# Mutating a nanobody against an endonuclease

The endonuclease target: MKWHVYMLRCSDDTIYTGITTDLNRRVEEHNSSLKGAKYTRTRRPTELIYSEQHEDKSSASKREHEIKKFSRVQKLGLLK

The starting nanobody, numbered sequentially along its chain: QVQLVETGGGLVQPGGSLKLSCAASGSVESINFMGWYRQAPGKQRELVATMSRSGIASSEDSVKGRFTISRDNAKNTVYLQMNSLKPEDTAVYYCNAQDYSYGVQRYWGQGTQVTVSS

Predicted complex (target, then binder):
């Protein structure tokens, strides 16, 4: 089962970082349901701008925490 | 692969209306966002309006109140109703679709010309 670490651009131009096994489902949850994050509910729509694959949840979680410590410039640097 | 076909462009007088259509075909079941961008001569392509699969819409301030995006999921078609058109709205309008199944995948149509002139 593949895990993804991903970034969303929110409607206020802030960046949200998370992990999931299904990018399409998770983005839809962020934009349409109470299953999304509290942060993104008030900042809809959110758009997927970045993802990277990981073999397990532990690896994805470690990377997620690392990315959350990045500055905005560092996060945007991952896009290229 | 997803193919996008825009229709409904044309020449219209200031204050007039047009309705653009964009039909998606191919691997359409995983399309997440659909929307409209435009590019005027000498300018960068800019976002006009987008709609998520669940119906959450966003539009640029310059078109709020005048343009309305809508979506027919059964036909995999997105529409842009453009009212109170101004010469500044003259541009090529491009349909966009986004699919996240394998990372960020963006698809573009060939564009349809909208000209607002007396």
């Amino acid at each position: 089962m593949k895990w993804h670490v991903y970034m969303l651009r929110c409607s206020d131009d802030t960046i949200y970082t998370g992990i999931t096994t299904d990018l399409n489902r998770r983005v839809e949850e962020h934009n349409s349901s109470l299953k999304g994050a509290k942060y993104t509910r008030t900042r809809r729509p959110t758009e997927l701008i970045y993802s990277e694959q990981h073999e397990d949840k532990s690896s994805a979680s470690k990377r997620e925490h690392e990315i959350k410590k990045f500055s905005r410039v560092q996060k945007l640097g991952l896009l290229k | 692969q997803v193919q996008l076909v825009e229709t409904g462009g044309g020449l219209v007088q200031p204050g007039g209306s047009l309705k653009l259509s964009c039909a998606a075909s191919g691997s359409v079941e995983s399309i997440n966002f659909m929307g409209w961008y435009r590019q005027a001569p000498g300018k960068q392509r800019e976002l006009v309006a987008t709609m998520s699969r669940s119906g959450i819409a966003s539009s640029e301030d310059s078109v709020k109140g005048r343009f309305t995006i809508s979506r027919d999921n059964a036909k995999n078609t997105v529409y842009l109703q453009m009212n109170s058109l101004k010469p500044e709205d003259t541009a090529v309008y491009y349909c966009n679709a986004q699919d996240y199944s394998y990372g960020v995948q963006r698809y573009w149509g060939q564009g349809t010309q909208v000209t607002v002139s007396s």

All structures and effects on binding described here are computed, not measured.

## 1. D99G+S101T

In the nanobody's CDR3 loop, Asp99 and Ser101 both hydrogen-bond to Asn24, on a target helix. Does D99G+S101T gain or lose affinity relative to the starting sequence, our working design?

It is predicted to lose a great deal, and no reliable pose emerges. Glycine removes a hydrogen-bonding side chain and may loosen the loop, while threonine could crowd the site.

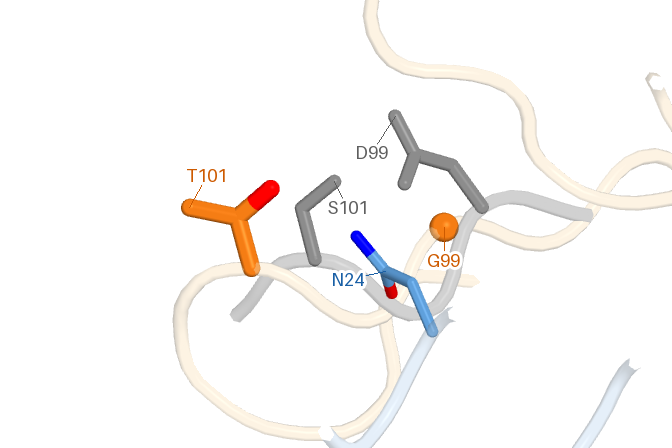
D99G and S101T near Asn24, with old side chains gray, new ones orange and target residues blue. Each close-up shows one of several predicted models, with close polar atoms joined by dashes; some don't hold up in repeat predictions, and the text doesn't count them.

## 2. R53K+Y100V+V104M

Arg53 in CDR2 grazes the target's Glu28. In CDR3, Tyr100 lies against target Leu23, Asn24, Val27 and Leu48, with a backbone hydrogen bond to Asn24, while Val104 meets target Leu48 and Ile49. How would you rate R53K+Y100V+V104M?

Very harmful, the prediction suggests, leaving placement uncertain. Valine probably cannot cover the largely hydrophobic patch beneath the ring, though the other mutations may contribute.

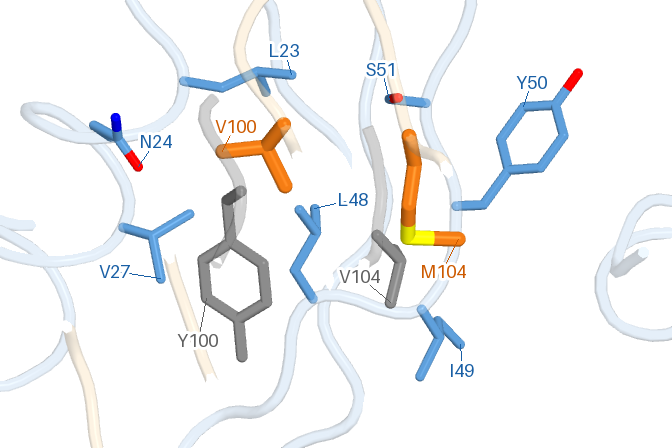
Y100V and V104M with target Leu23, Asn24, Val27 and Leu48 through Ser51.

## 3. F33S+Y100D

Phe33 in CDR1 rests on the target's loop residues Pro45 and Thr46. Is F33S+Y100D, which also replaces Tyr100, expected to increase affinity?

No, a large decrease is expected, with no dependable pose. Two aromatic contacts go at once, and burying aspartate among leucines and valine is probably costly.

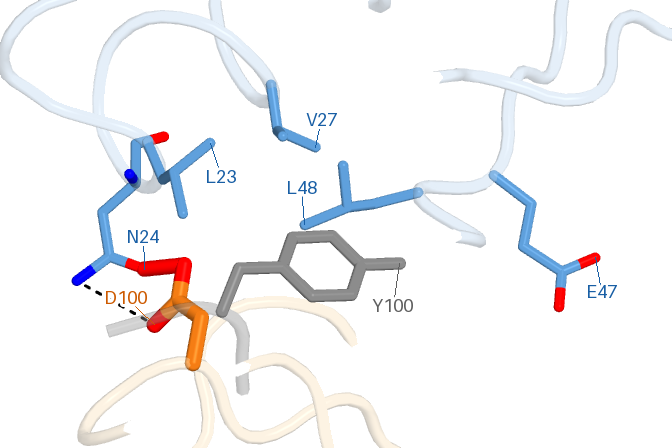
Y100D with target Leu23, Asn24, Val27, Glu47 and Leu48.

## 4. Y100V+V104Y

The binder's Tyr100 bridges a target helix and strand, and Val104 sits along that strand. Does Y100V+V104Y hold the target more firmly?

No, far less firmly in the prediction, and docking is uncertain. A ring at 104 apparently cannot substitute for one at 100.

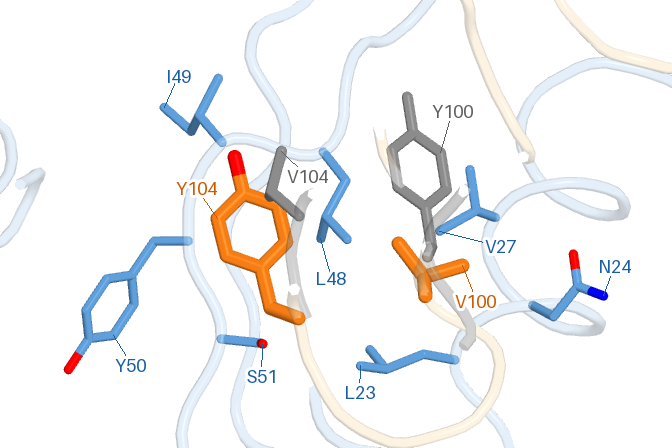
Y100V and V104Y with target Leu23, Asn24, Val27 and Leu48 through Ser51.

## 5. N32G+V104L

Asn32 in CDR1 hydrogen-bonds to the backbone of target Asn24, and Val104 touches target Leu48 and Ile49. Would N32G+V104L be a stronger or weaker candidate?

Weaker, by prediction, with no trustworthy pose. Glycine gives up the amide, and leucine, although hydrophobic, may fit the strand less neatly than valine.

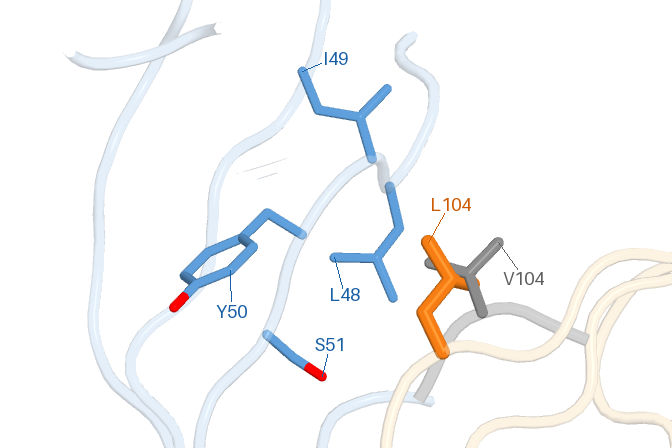
V104L beside target Leu48 through Ser51.

## 6. S58N+Y100F

Ser58 in CDR2 contacts target Pro45, while Tyr100 covers the hydrophobic patch. Does S58N+Y100F gain or lose affinity?

A large loss is predicted, and the complex is poorly defined. Phenylalanine keeps the ring, so either the missing hydroxyl or the bulkier asparagine could be responsible.

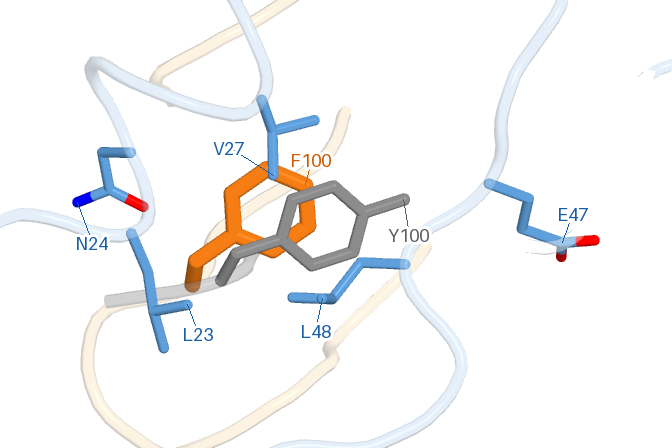
Y100F with target Leu23, Asn24, Val27, Glu47 and Leu48.

## 7. S58N+S101F

The binder's Ser58 touches target Pro45, and Ser101 hydrogen-bonds to target Asn24. How does S58N+S101F rate?

Most likely very harmful, with no convincing modelled pose. Phenylalanine's side chain cannot replace serine's hydrogen bond. S58N now features in two losses, though never alone.

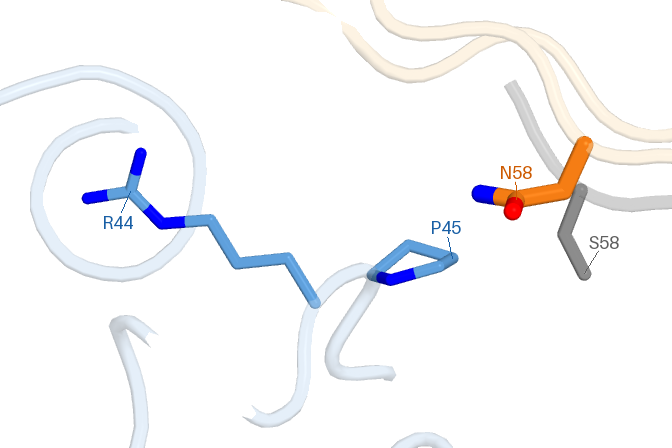
S58N near target Arg44 and Pro45, with the mutant laid onto the earlier design's pose.

## 8. N32W+Y100L

The binder's Asn32 and Tyr100 both engage target Asn24. Should N32W+Y100L increase affinity?

No, a decrease is expected, and placement is unreliable. The drop is milder than with the previous Tyr100 mutants. Leucine may preserve some hydrophobic contact, although tryptophan's share is unknown.

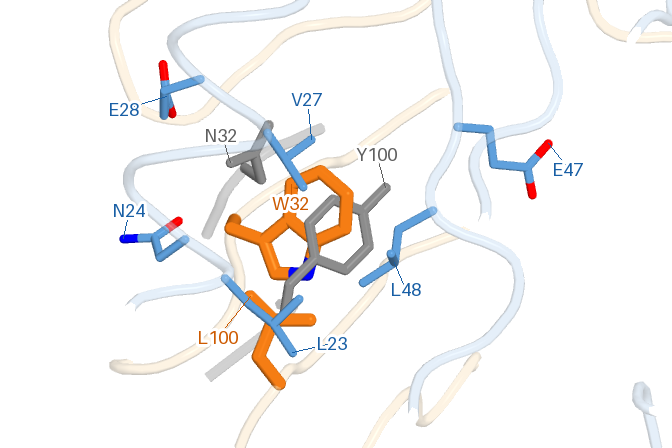
Y100L and N32W with target Leu23, Asn24, Val27, Glu28, Glu47 and Leu48.

## 9. N32Y+Q98L+Y100I

Gln98 in CDR3 lies against the target's Glu47, while Asn32 and Tyr100 meet its Asn24. Does N32Y+Q98L+Y100I bind more firmly?

No, much less firmly by prediction, without a settled pose. Leucine offers the glutamate no polar partner, and isoleucine lacks tyrosine's broad face; either could matter, as could replacing Asn32.

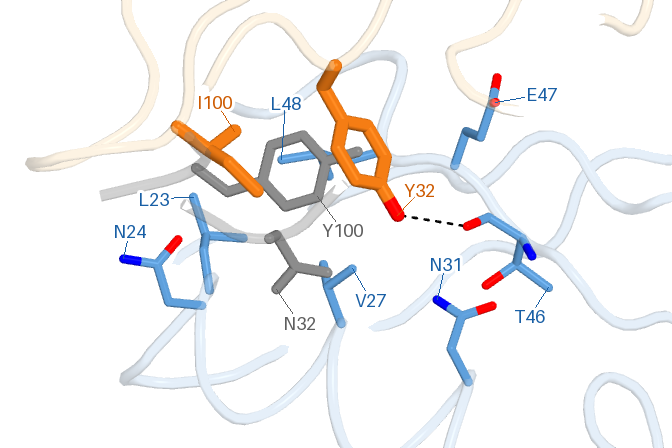
Y100I and N32Y with target Leu23, Asn24, Val27, Asn31 and Thr46 through Leu48.

## 10. F33M+R106H

The binder's Phe33 contacts target Pro45 and Thr46, and Arg106 in CDR3 forms a salt bridge with target Glu47. Is F33M+R106H a stronger or weaker candidate?

Stronger, the prediction says, and it becomes the working design. Met33 now rests against Glu47, which His106 only brushes. Flexible methionine may settle more easily here, but the contacts do not explain a gain despite the lost salt bridge.

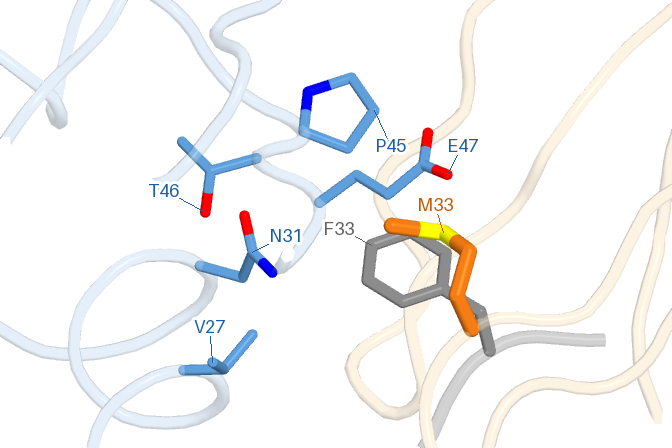
F33M with target Val27, Asn31 and Pro45 through Glu47.

## 11. S30A+S54Q

Ser30 in CDR1 makes a backbone hydrogen bond to target Asn24. Ser54 in CDR2 bonds to the backbone of target Asn31 and touches target Ser32. Does S30A+S54Q gain or lose affinity?

It loses heavily in the prediction. Ala30 only skims Asn24, and Gln54 keeps the Ser32 contact without the hydrogen bond. The binder's Asn32 and Tyr100 also lose their bonds to Asn24, and its Ser52 leaves Asn31. The small serines may have helped seat the loops against the helix.

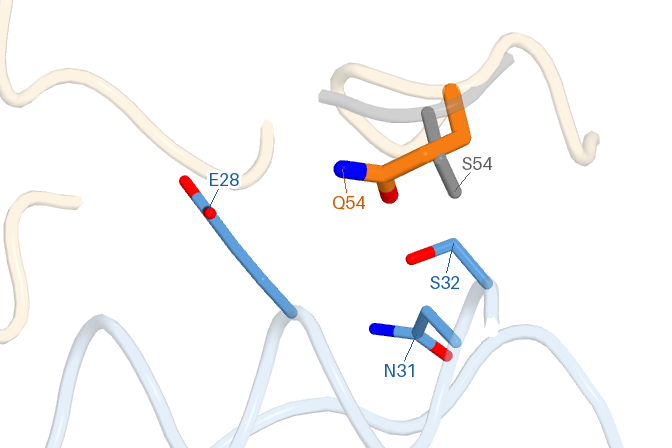
S54Q with target Glu28, Asn31 and Ser32.

## 12. M33F+I56R+S59T

The binder's Met33 touches target Glu47. In CDR2, Ile56 lies against target Arg44 and Pro45, and Ser59 has no steady contact. How would you rate M33F+I56R+S59T?

Beneficial, by prediction, so it becomes the working design. The pose shifts: the restored Phe33 meets target Val27 and Glu28, Arg56 touches target Ser32 and forms a salt bridge with Glu28, and Thr59 grazes Pro45. Framework Tyr37 gains a hydrogen bond to Glu47. The binder's Ser30 and Asn32 lose their backbone bonds to Asn24, though Asn32 now nestles against it, and Ser52 leaves target Asn31. Charge pairing plausibly favors this seating, but no mutation is isolated.

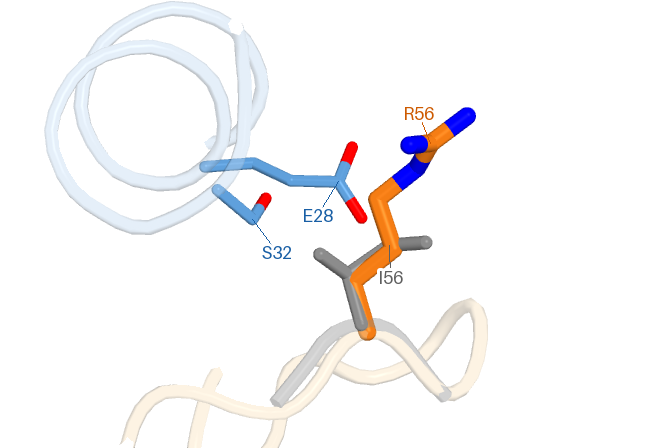
I56R with target Glu28 and Ser32, with the old binder laid onto the new pose.

## 13. F33M+Y100E

The binder's Phe33 now covers target Val27 and Glu28, while Tyr100 retains its patch. Is F33M+Y100E expected to raise affinity?

No, a steep fall is expected, with no credible pose. Glutamate probably suits the hydrophobic patch poorly. Methionine was tolerated at 33 earlier, but before the pose shifted.

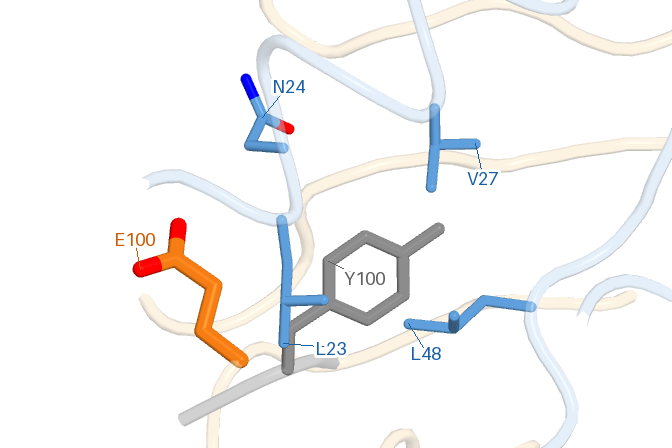
Y100E with target Leu23, Asn24, Val27 and Leu48, with the mutant laid onto the earlier design's pose.

## 14. S52N+Y100G+V104W

Ser52 in CDR2 hydrogen-bonds to target Glu28, Tyr100 spans its patch, and Val104 follows the target strand from Leu48 to Ser51. Does S52N+Y100G+V104W grip more firmly?

No, far less firmly, and the modelled pose changes. Asn52 bonds to target Glu55, Gly100 makes no lasting contact, and Trp104 meets target Glu52, His54 and Arg63. Removing the tyrosine anchor while enlarging the other two residues probably undoes the original fit.

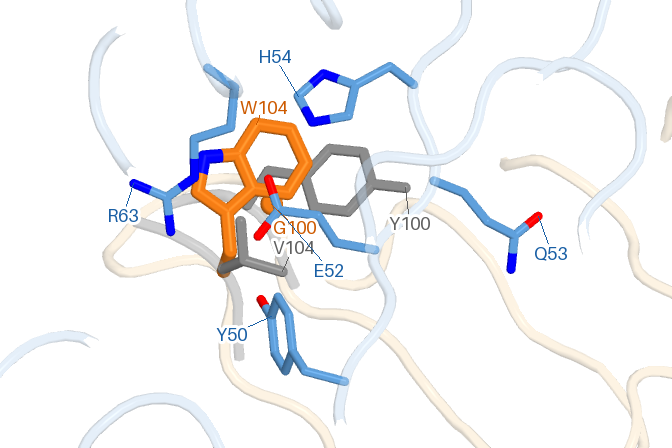
V104W and Y100G with target Tyr50, Glu52, Gln53, His54 and Arg63, with the old binder laid onto the new pose.

## 15. R53S+A57T

In CDR2, Arg53 now has no consistent target contact, and Ala57 just reaches target Ser32. Would R53S+A57T be stronger or weaker?

Stronger, as modelled, and both mutations join the working design. Ser53 lightly touches target Asn24, and Thr57 brushes target Asn31 and Ser32. Such faint contacts explain little, though shedding a long, unpaired arginine might help the loop settle.

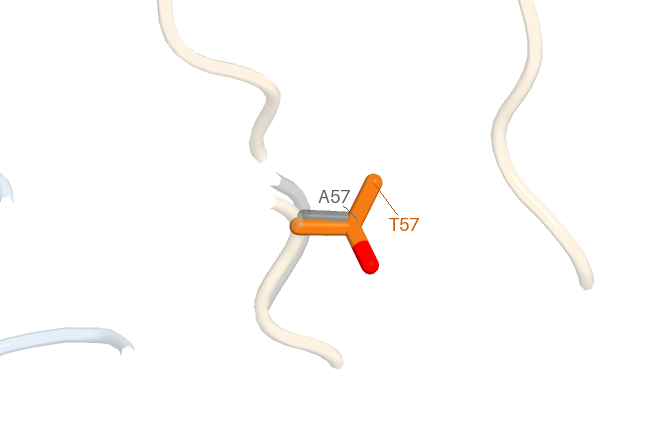
A57T, with no target residue close enough to be drawn.

## 16. F33Y+S53T+S58F

The binder's Phe33 lies on target Val27 and Glu28, and Ser53 skims target Asn24. Its Ser58 touches target Pro45 and Asn31, bonding to the latter's backbone. Does F33Y+S53T+S58F gain or lose affinity?

A large loss is predicted, with placement in doubt. All three side chains grow, possibly crowding the interface, and Phe58 cannot supply serine's hydroxyl.

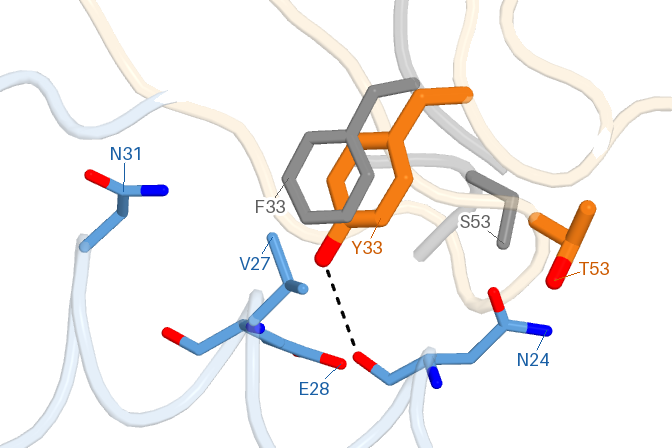
F33Y and S53T with target Asn24, Val27, Glu28 and Asn31.

## 17. N32D+S53T+V104A

The binder's Asn32 hydrogen-bonds to target Asn24, which Ser53 grazes, and Val104 lines the target strand. How does N32D+S53T+V104A rate?

Very harmful, by prediction, with no reliable pose. Aspartate loses the amide's hydrogen-bond donor, and alanine would cover less of the strand. S53T, shared with the previous mutant, may also contribute.

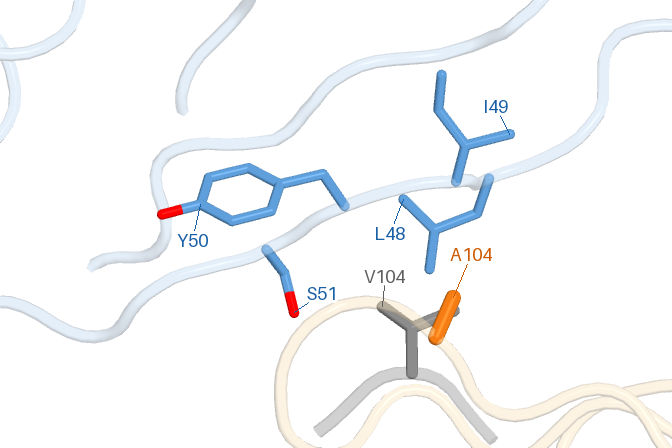
V104A beside target Leu48 through Ser51.

## What this endonuclease wants from a binder

The best design is mutant 15, carrying R53S+I56R+A57T+S59T+R106H relative to the start. It has a confidently modelled interface and is predicted to bind far better than the starting nanobody.

Its sequence: QVQLVETGGGLVQPGGSLKLSCAASGSVESINFMGWYRQAPGKQRELVATMSSSGRTSTEDSVKGRFTISRDNAKNTVYLQMNSLKPEDTAVYYCNAQDYSYGVQHYWGQGTQVTVSS

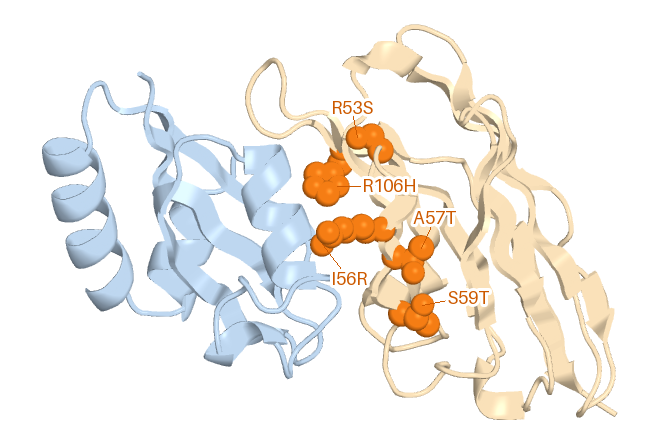
The whole final complex, with the target pale blue, the binder pale orange and side chains that differ from the start as orange spheres.

The predictions favor tyrosine at binder position 100, covering target Leu23, Asn24, Val27 and Leu48, and compact, hydrophobic Val104 along the strand from Leu48 to Ser51. Every mutant replacing either fared worse, though always alongside other mutations. Binder Phe33 adds an aromatic face over target Val27 and Glu28.

Around this core, the favored design supplies polar partners. Binder Asn32 bonds to target Asn24, Ser52 and Ser54 to Glu28, and Ser58 to the Asn31 backbone. Binder Arg56 lies against target Glu28 and Ser32, although its salt bridge is no longer evident. Framework Tyr37 bonds to target Glu47 and CDR3 His106 to the Leu48 backbone, while framework Leu47 and Glu60 rest against target Pro45.

The predictions argue against small or acidic residues at 100, against enlarging the contacting CDR2 serines, and against stripping the binder's hydrogen-bond partners for target Asn24.